An arginine set in a helix marks one side of the site studied here, a patch of strands and loops on a Rieske 2Fe-2S domain-containing protein from Myxococcota. The binder is an antibody Fv, numbered sequentially along each chain. All structures are modeled, and every effect on binding is a prediction drawn from them.

Target sequence: MALRVRVCSRLDVQAGALKAFDVTGVTWPVLVTVVDGEVVAVPGVCPHEDVGLATARLDRGELTCPGHGYVFDLRDGKCAHDPTLLLRRYPVTIVGGEIYVDLL

Starting Fv: VH: EVQLQQSGAELVRPGASVKLSCTASGFTDTFFEFHWVKQRPEQGLEWIGRIITLDGDTEYDPSFQGKATITADTSSNTAYLELSSLTSEDTAVYYCTRDKGNSLSDMDYWGQGTSVTVSS VL: DIQMTQSPASLSASVGETVTITCRASGNINDFLAWYQQKQGKSPQLLVYNAYRLADGVPSRFSGSGSGTQYSLKINSLQPEDFGSYYCQHMDDTSTYTFGGGTKLEVK

The heavy F32Y variant shows much better predicted binding than the starting Fv, which has no reliable placement on the target. The change adds a hydroxyl to an aromatic ring in CDR-H1, and the Fv now adopts a defined pose. The tyrosine only grazes target V95, too little to explain so large a gain. This design becomes the parent sequence.

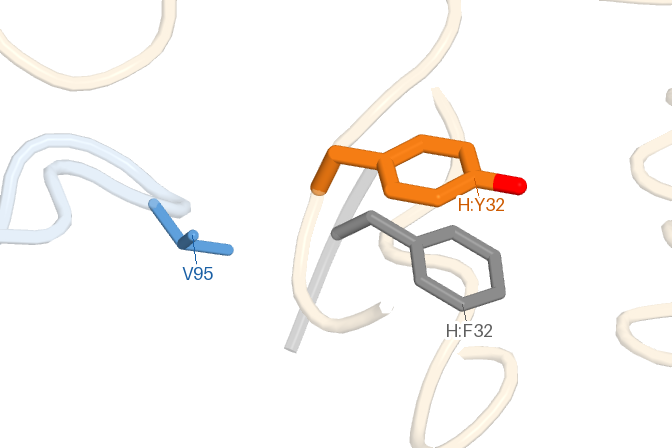
Heavy F32Y beside target V95, with the old side chain in gray, the new one in orange and the target in blue. In every panel, a dashed line is a polar contact in that particular model; the text counts only contacts that most of the models share.

Heavy F31M/G101M with light F32V looks like a large step backward in the model. In the parent sequence, heavy F31 rests against target R4, T93, V95 and Y100, heavy G101 forms a backbone hydrogen bond with target I94, and light F32 lies on target L11. The variant cannot be placed reliably. Removing two aromatic rings plausibly costs packing, although the three changes cannot be separated.

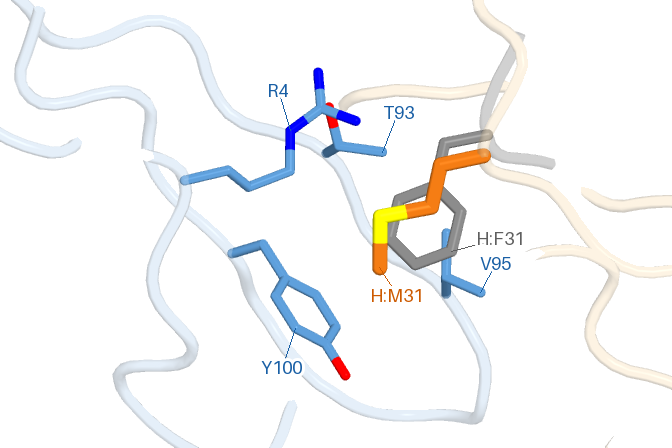
Heavy F31M with target R4, T93, V95 and Y100.

If heavy R50L is made, binding is expected to be poorer. The CDR-H2 arginine brushes target G96, whereas leucine makes no lasting contact. Nearby heavy I52 also loses its packing against G96, while heavy N102 gains contact with target V92 and light F32 with target R10. The arginine may therefore help position its neighbors against the target loop.

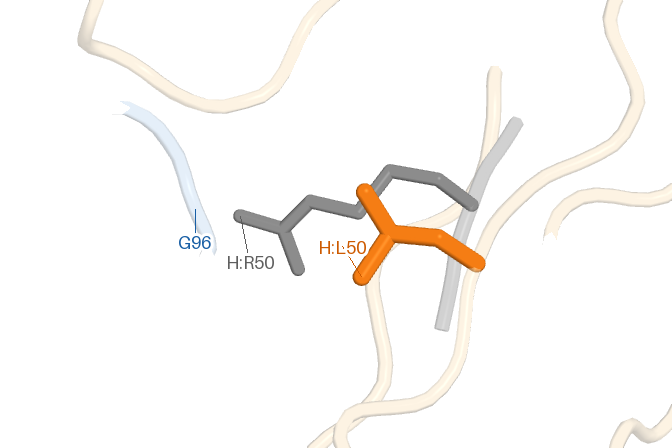
Heavy R50L near target G96.

Weaker binding is computed for light R53N. The CDR-L2 arginine lies against target G37, which the shorter asparagine scarcely reaches. Because glycine leaves its backbone exposed, a long side chain can lie across it, and losing that cover may explain the cost in this parent sequence.

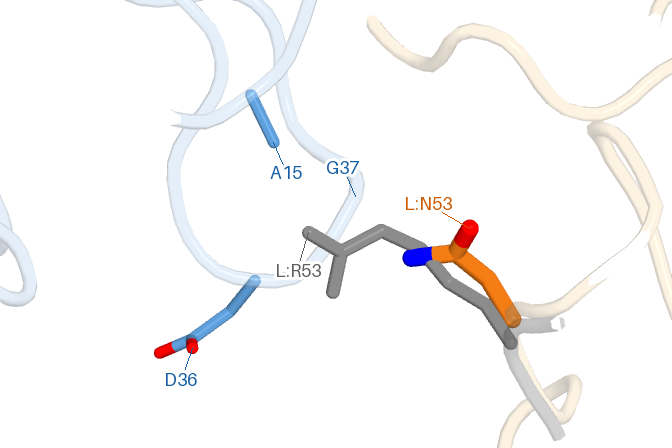
Light R53N with target A15, D36 and G37.

Following heavy N102S/L104I/S105P and light R53E, the complex shows severely impaired predicted binding. In the parent sequence, heavy N102 and L104 pair their backbones with target V39 and G37, respectively. Heavy L104 also packs against target V34 and V39 and hydrogen-bonds through its backbone to target R10, which heavy S105 skims. Light R53 covers target G37. No dependable pose remains. Proline and a beta-branched isoleucine could distort CDR-H3, and glutamate could be repelled by target D36, but neither explanation is isolated.

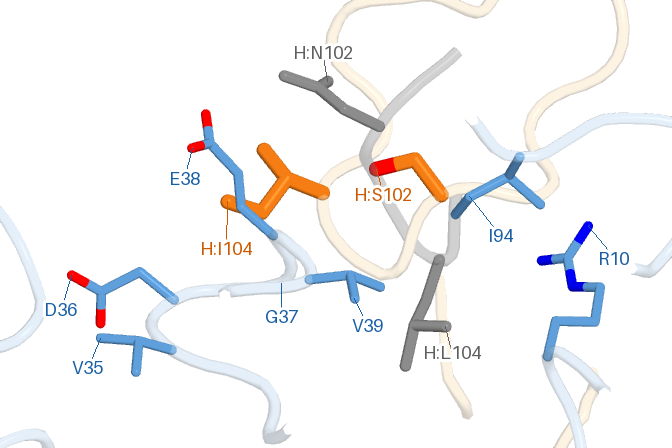
Heavy L104I and N102S laid onto the parent pose, with target R10, V35 to V39 and I94.

When light M91V is modeled, the complex is strongly destabilized. The CDR-L3 methionine has no persistent contact with the target, yet with valine the Fv has no well-defined placement. Direct contacts do not explain this, and an effect on packing among the antibody loops is only a possibility.

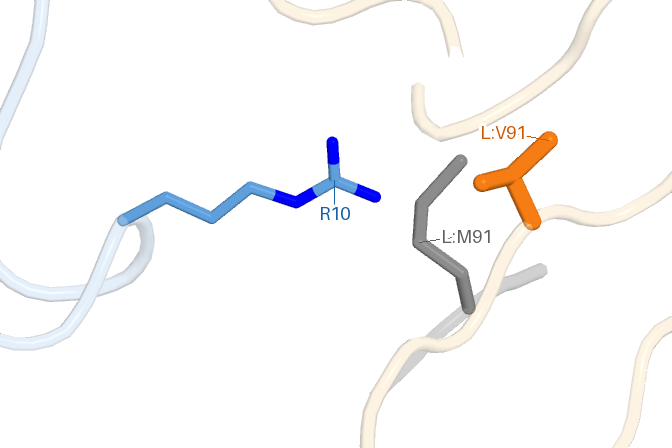
Light M91V near target R10.

The variant combining heavy F31L/N102E with light Y49R shows far poorer predicted binding. It alters the ring lying on target R4, T93, V95 and Y100, the residue paired with the backbone of target V39, and a framework tyrosine resting on target G37. The model finds no convincing pose. Lost aromatic surface and a new negative charge near target E38 may both contribute.

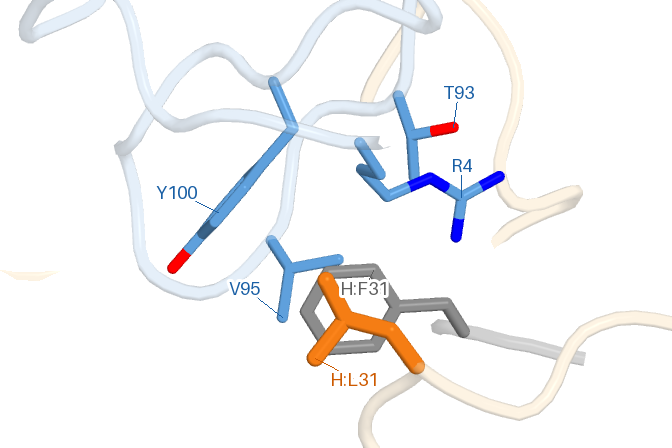
Heavy F31L among target R4, T93, V95 and Y100.

The light S95G mutant looks like a step backward in the prediction. The CDR-L3 serine sits against target G96 and hydrogen-bonds to the backbone of target G97, while glycine maintains neither contact. A small hydroxyl suits an exposed loop backbone, and new packing of light F32 against target R10 apparently does not compensate for its removal.

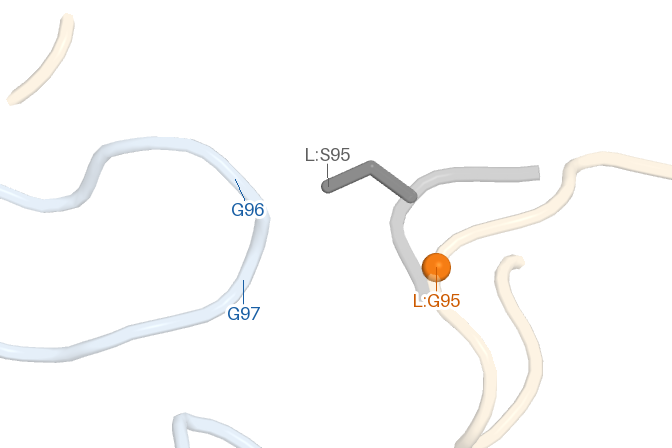
Light S95G beside target G96 and G97.

If heavy D99A/S103T and light F32W/M91V are made together, binding is expected to be better. Heavy A99 gives up the aspartate's slight contact with target I94, and heavy T103 packs against target G37 where serine formed a hydrogen bond. Light W32 spans target R10 and L11, where phenylalanine covered only L11, and light V91 just reaches R10. Elsewhere, heavy I52 leaves target G96, and heavy L104 loses its bond to target R10 and its packing against target V34.

A broad indole suits both arginine and leucine, but no single change can be credited. Light M91V, very damaging alone, is tolerated in this company. All four changes enter the parent sequence.

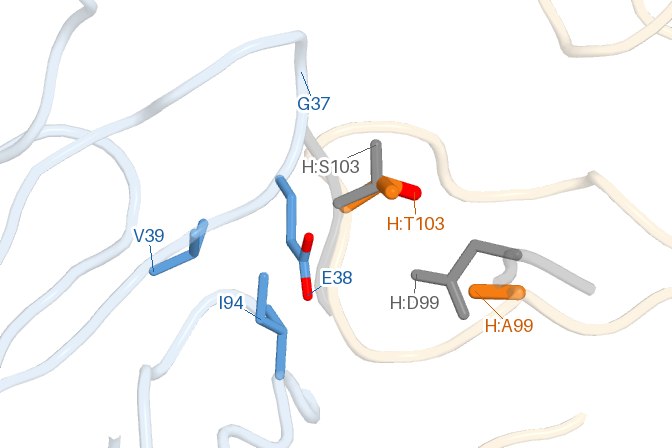
Heavy S103T and D99A with target G37, E38, V39 and I94.

Tighter binding is computed for heavy F34I. Neither residue at this CDR-H1 position makes sustained contact with the target, and the salt bridge between heavy D29 and target R4 is lost. The contacts do not account for the gain, which may arise from packing within the heavy domain. The change is carried forward.

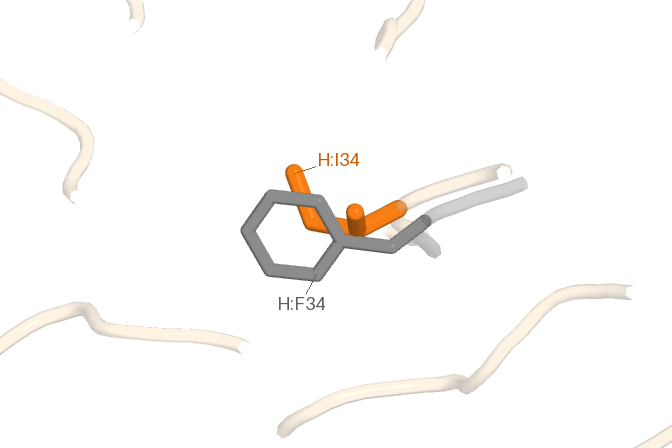
Heavy F34I, with no target residue close enough to be drawn.

Following light R53K, the complex shows essentially unchanged predicted binding. Arginine now lies against target D36 and G37, whereas lysine contacts only D36. A long, positively charged side chain remains beside the aspartate, which may be why the exchange matters little. The parent sequence keeps arginine.

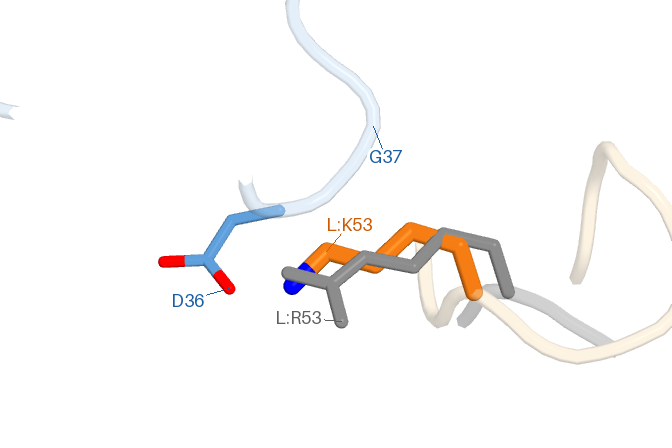
Light R53K beside target D36 and G37.

When heavy T53P and light Y52D/R53N are modeled, the complex is stabilized. Heavy position 53 and light position 52 have no regular target contact before or after. Light N53 gives up the arginine's contact with target D36 but packs against target G37 and hydrogen-bonds to its backbone, and the salt bridge from heavy D29 to target R4 returns. Light R53N was unfavorable alone in an earlier parent sequence, so its surroundings may determine whether the short amide reaches the loop. All three changes are kept.

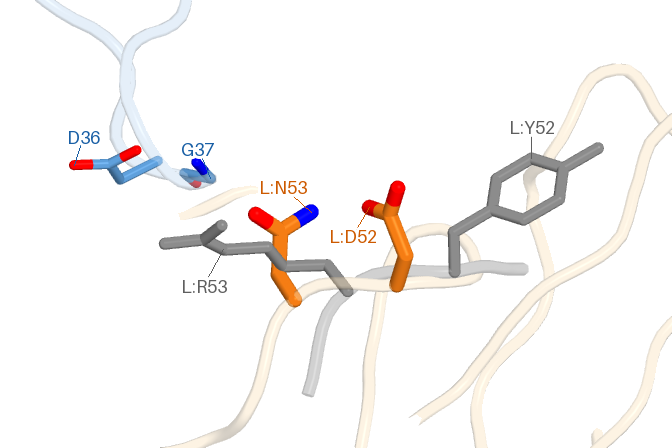
Light R53N and Y52D with target D36 and G37.

The heavy D29E/T103S/L104M variant shows much poorer modeled binding. In the parent sequence, heavy D29 pairs with target R4, heavy T103 lies on target G37 and E38, and heavy L104 packs against target V34 and V39 while bonding to the G37 backbone. Although each change is conservative, together they leave no trustworthy pose, suggesting that length and shape matter at one or more of these positions.

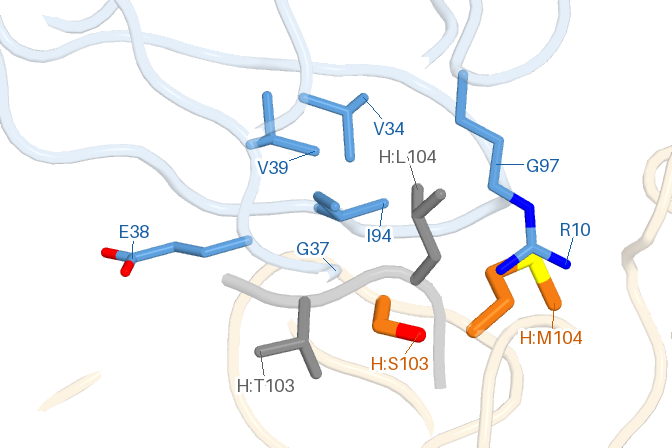
Heavy L104M and T103S laid onto the parent pose, with target residues including R10, V34, G37, E38 and V39.

Heavy N102D looks like a setback in the model. Asparagine forms a backbone hydrogen bond with target V39, whereas aspartate lacks that bond and places a negative charge close to target E38. The two side chains are nearly the same size, so repulsion is the likely cause.

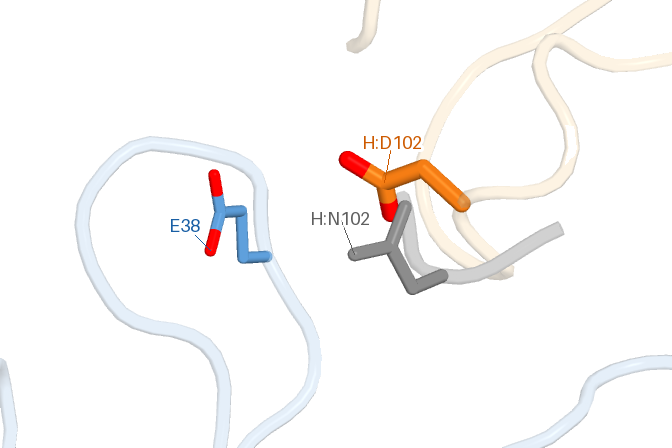
Heavy N102D near target E38, with the parent Fv laid onto the new pose.

If heavy G101L is made, binding is predicted to be poorer. The backbone bond to target I94 survives, but other contacts rearrange. Heavy T103 leaves target E38, heavy L104 loses its backbone bond to target G37, and heavy D106 loses its salt bridge with target R10. Heavy L104 engages R10 instead, and heavy E33 meets target V95. Glycine probably permits a CDR-H3 shape that a bulky residue disturbs.

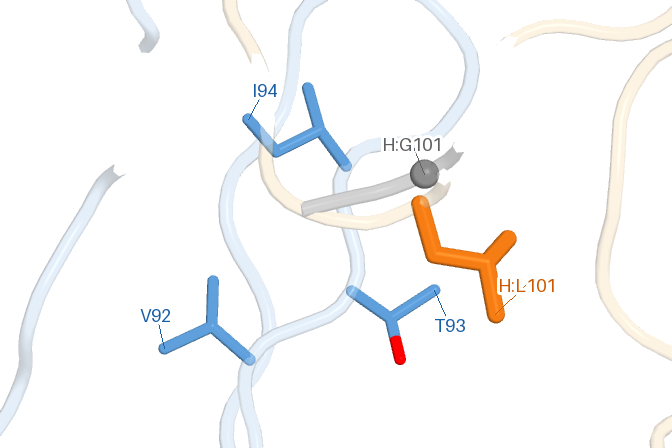
Heavy G101L alongside target V92, T93 and I94.

Much weaker binding is computed for heavy D29L/T103R with light W32F. These changes remove the charge paired with target R4, put a long side chain where threonine fits against target G37 and E38, and shrink the ring covering target R10 and L11. The Fv has no reliable placement, and any of the three could contribute.

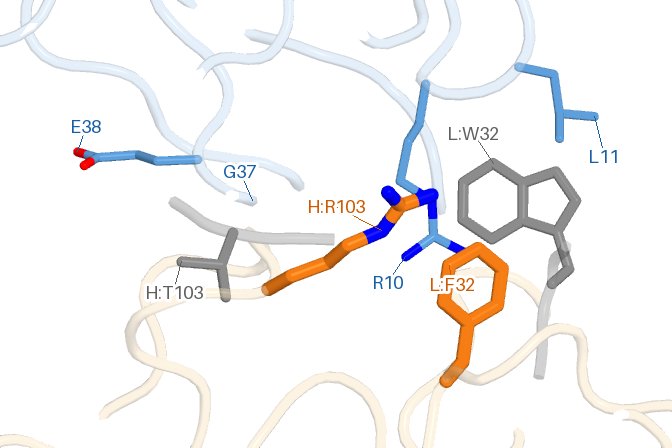
Heavy T103R and light W32F with target R10, L11, G37 and E38.

Following heavy D29Y, the complex shows greatly impaired predicted binding. Tyrosine cannot reproduce the aspartate's salt bridge with target R4, and no clear pose emerges. Because the heavy F34I design improved while losing that bridge, the ring's bulk or an altered CDR-H1 shape may also matter.

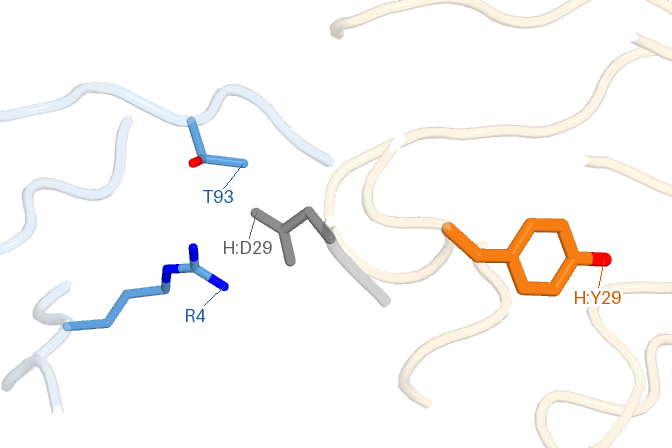
Heavy D29Y laid onto the parent pose, with target R4 and T93.

When heavy G101Y/D106Y and light D93N are modeled, the complex is sharply destabilized. In the parent sequence, heavy G101 bonds to the backbone of target I94, heavy D106 forms a salt bridge with target R10, and light D93 rests on target L11. The variant's placement is uncertain. Crowding in CDR-H3 and loss of the charge pair are plausible causes, though their shares are unknown.

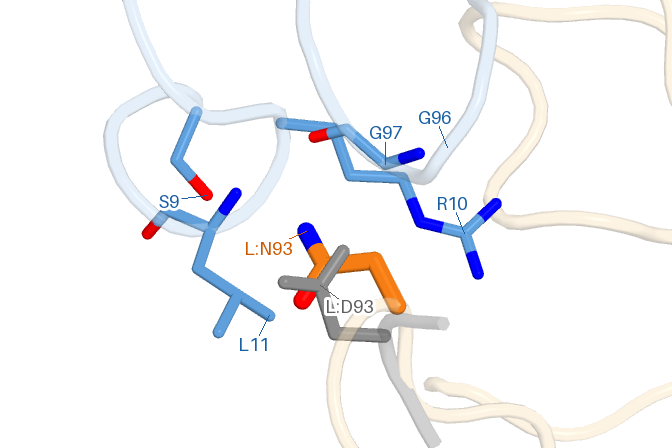
Light D93N laid onto the parent pose, with target S9, R10, L11, G96 and G97.

The best design overall carries heavy F32Y/F34I/T53P/D99A/S103T and light F32W/Y52D/R53N/M91V. It has a confidently modeled interface and is predicted to bind far better than the starting Fv.

Final Fv: VH: EVQLQQSGAELVRPGASVKLSCTASGFTDTFYEIHWVKQRPEQGLEWIGRIIPLDGDTEYDPSFQGKATITADTSSNTAYLELSSLTSEDTAVYYCTRAKGNTLSDMDYWGQGTSVTVSS VL: DIQMTQSPASLSASVGETVTITCRASGNINDWLAWYQQKQGKSPQLLVYNADNLADGVPSRFSGSGSGTQYSLKINSLQPEDFGSYYCQHVDDTSTYTFGGGTKLEVK

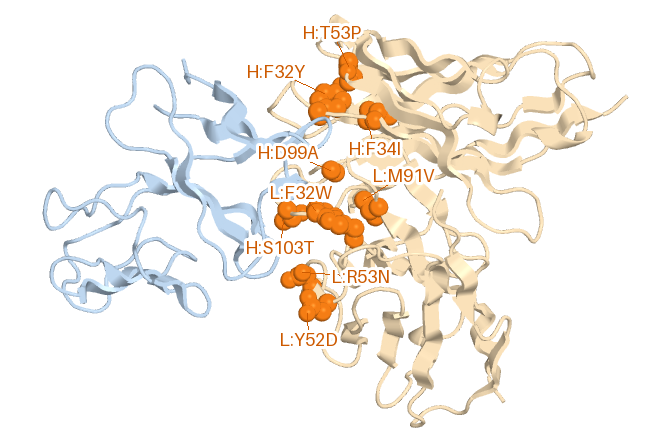
The final complex, with the target in pale blue, the Fv in pale orange and side chains that differ from the start as orange spheres.

The predictions favor a binder whose CDR-H3 pairs with exposed target backbone, with heavy G101, N102 and L104 bonding to target I94, V39 and G37, respectively. That loop does best with glycine at 101, a neutral amide at 102, a compact residue at 103 and leucine at 104 against target V34 and V39. Each of the two target arginines receives an aspartate and an aromatic ring. Target R4 meets heavy D29 and F31, with the ring also covering target V95 and Y100. Target R10 meets heavy D106 and light W32, which shares target L11 with light D93. The target's loop glycines suit close packing and hydrogen bonds, from light Y49 and N53 at G37 and heavy E33 at G96, while heavy I52 covers target V95.

The models also favor tyrosine at heavy 32, isoleucine at heavy 34 and arginine at heavy 50 despite little direct contact, and serine over glycine at light 95. They disfavor negative charge beside target E38, bulk at heavy 101, tyrosine at heavy 29 and combinations that remove interface rings. Light M91V and R53N, each unfavorable when tried alone, are favored only with the changes that accompany them.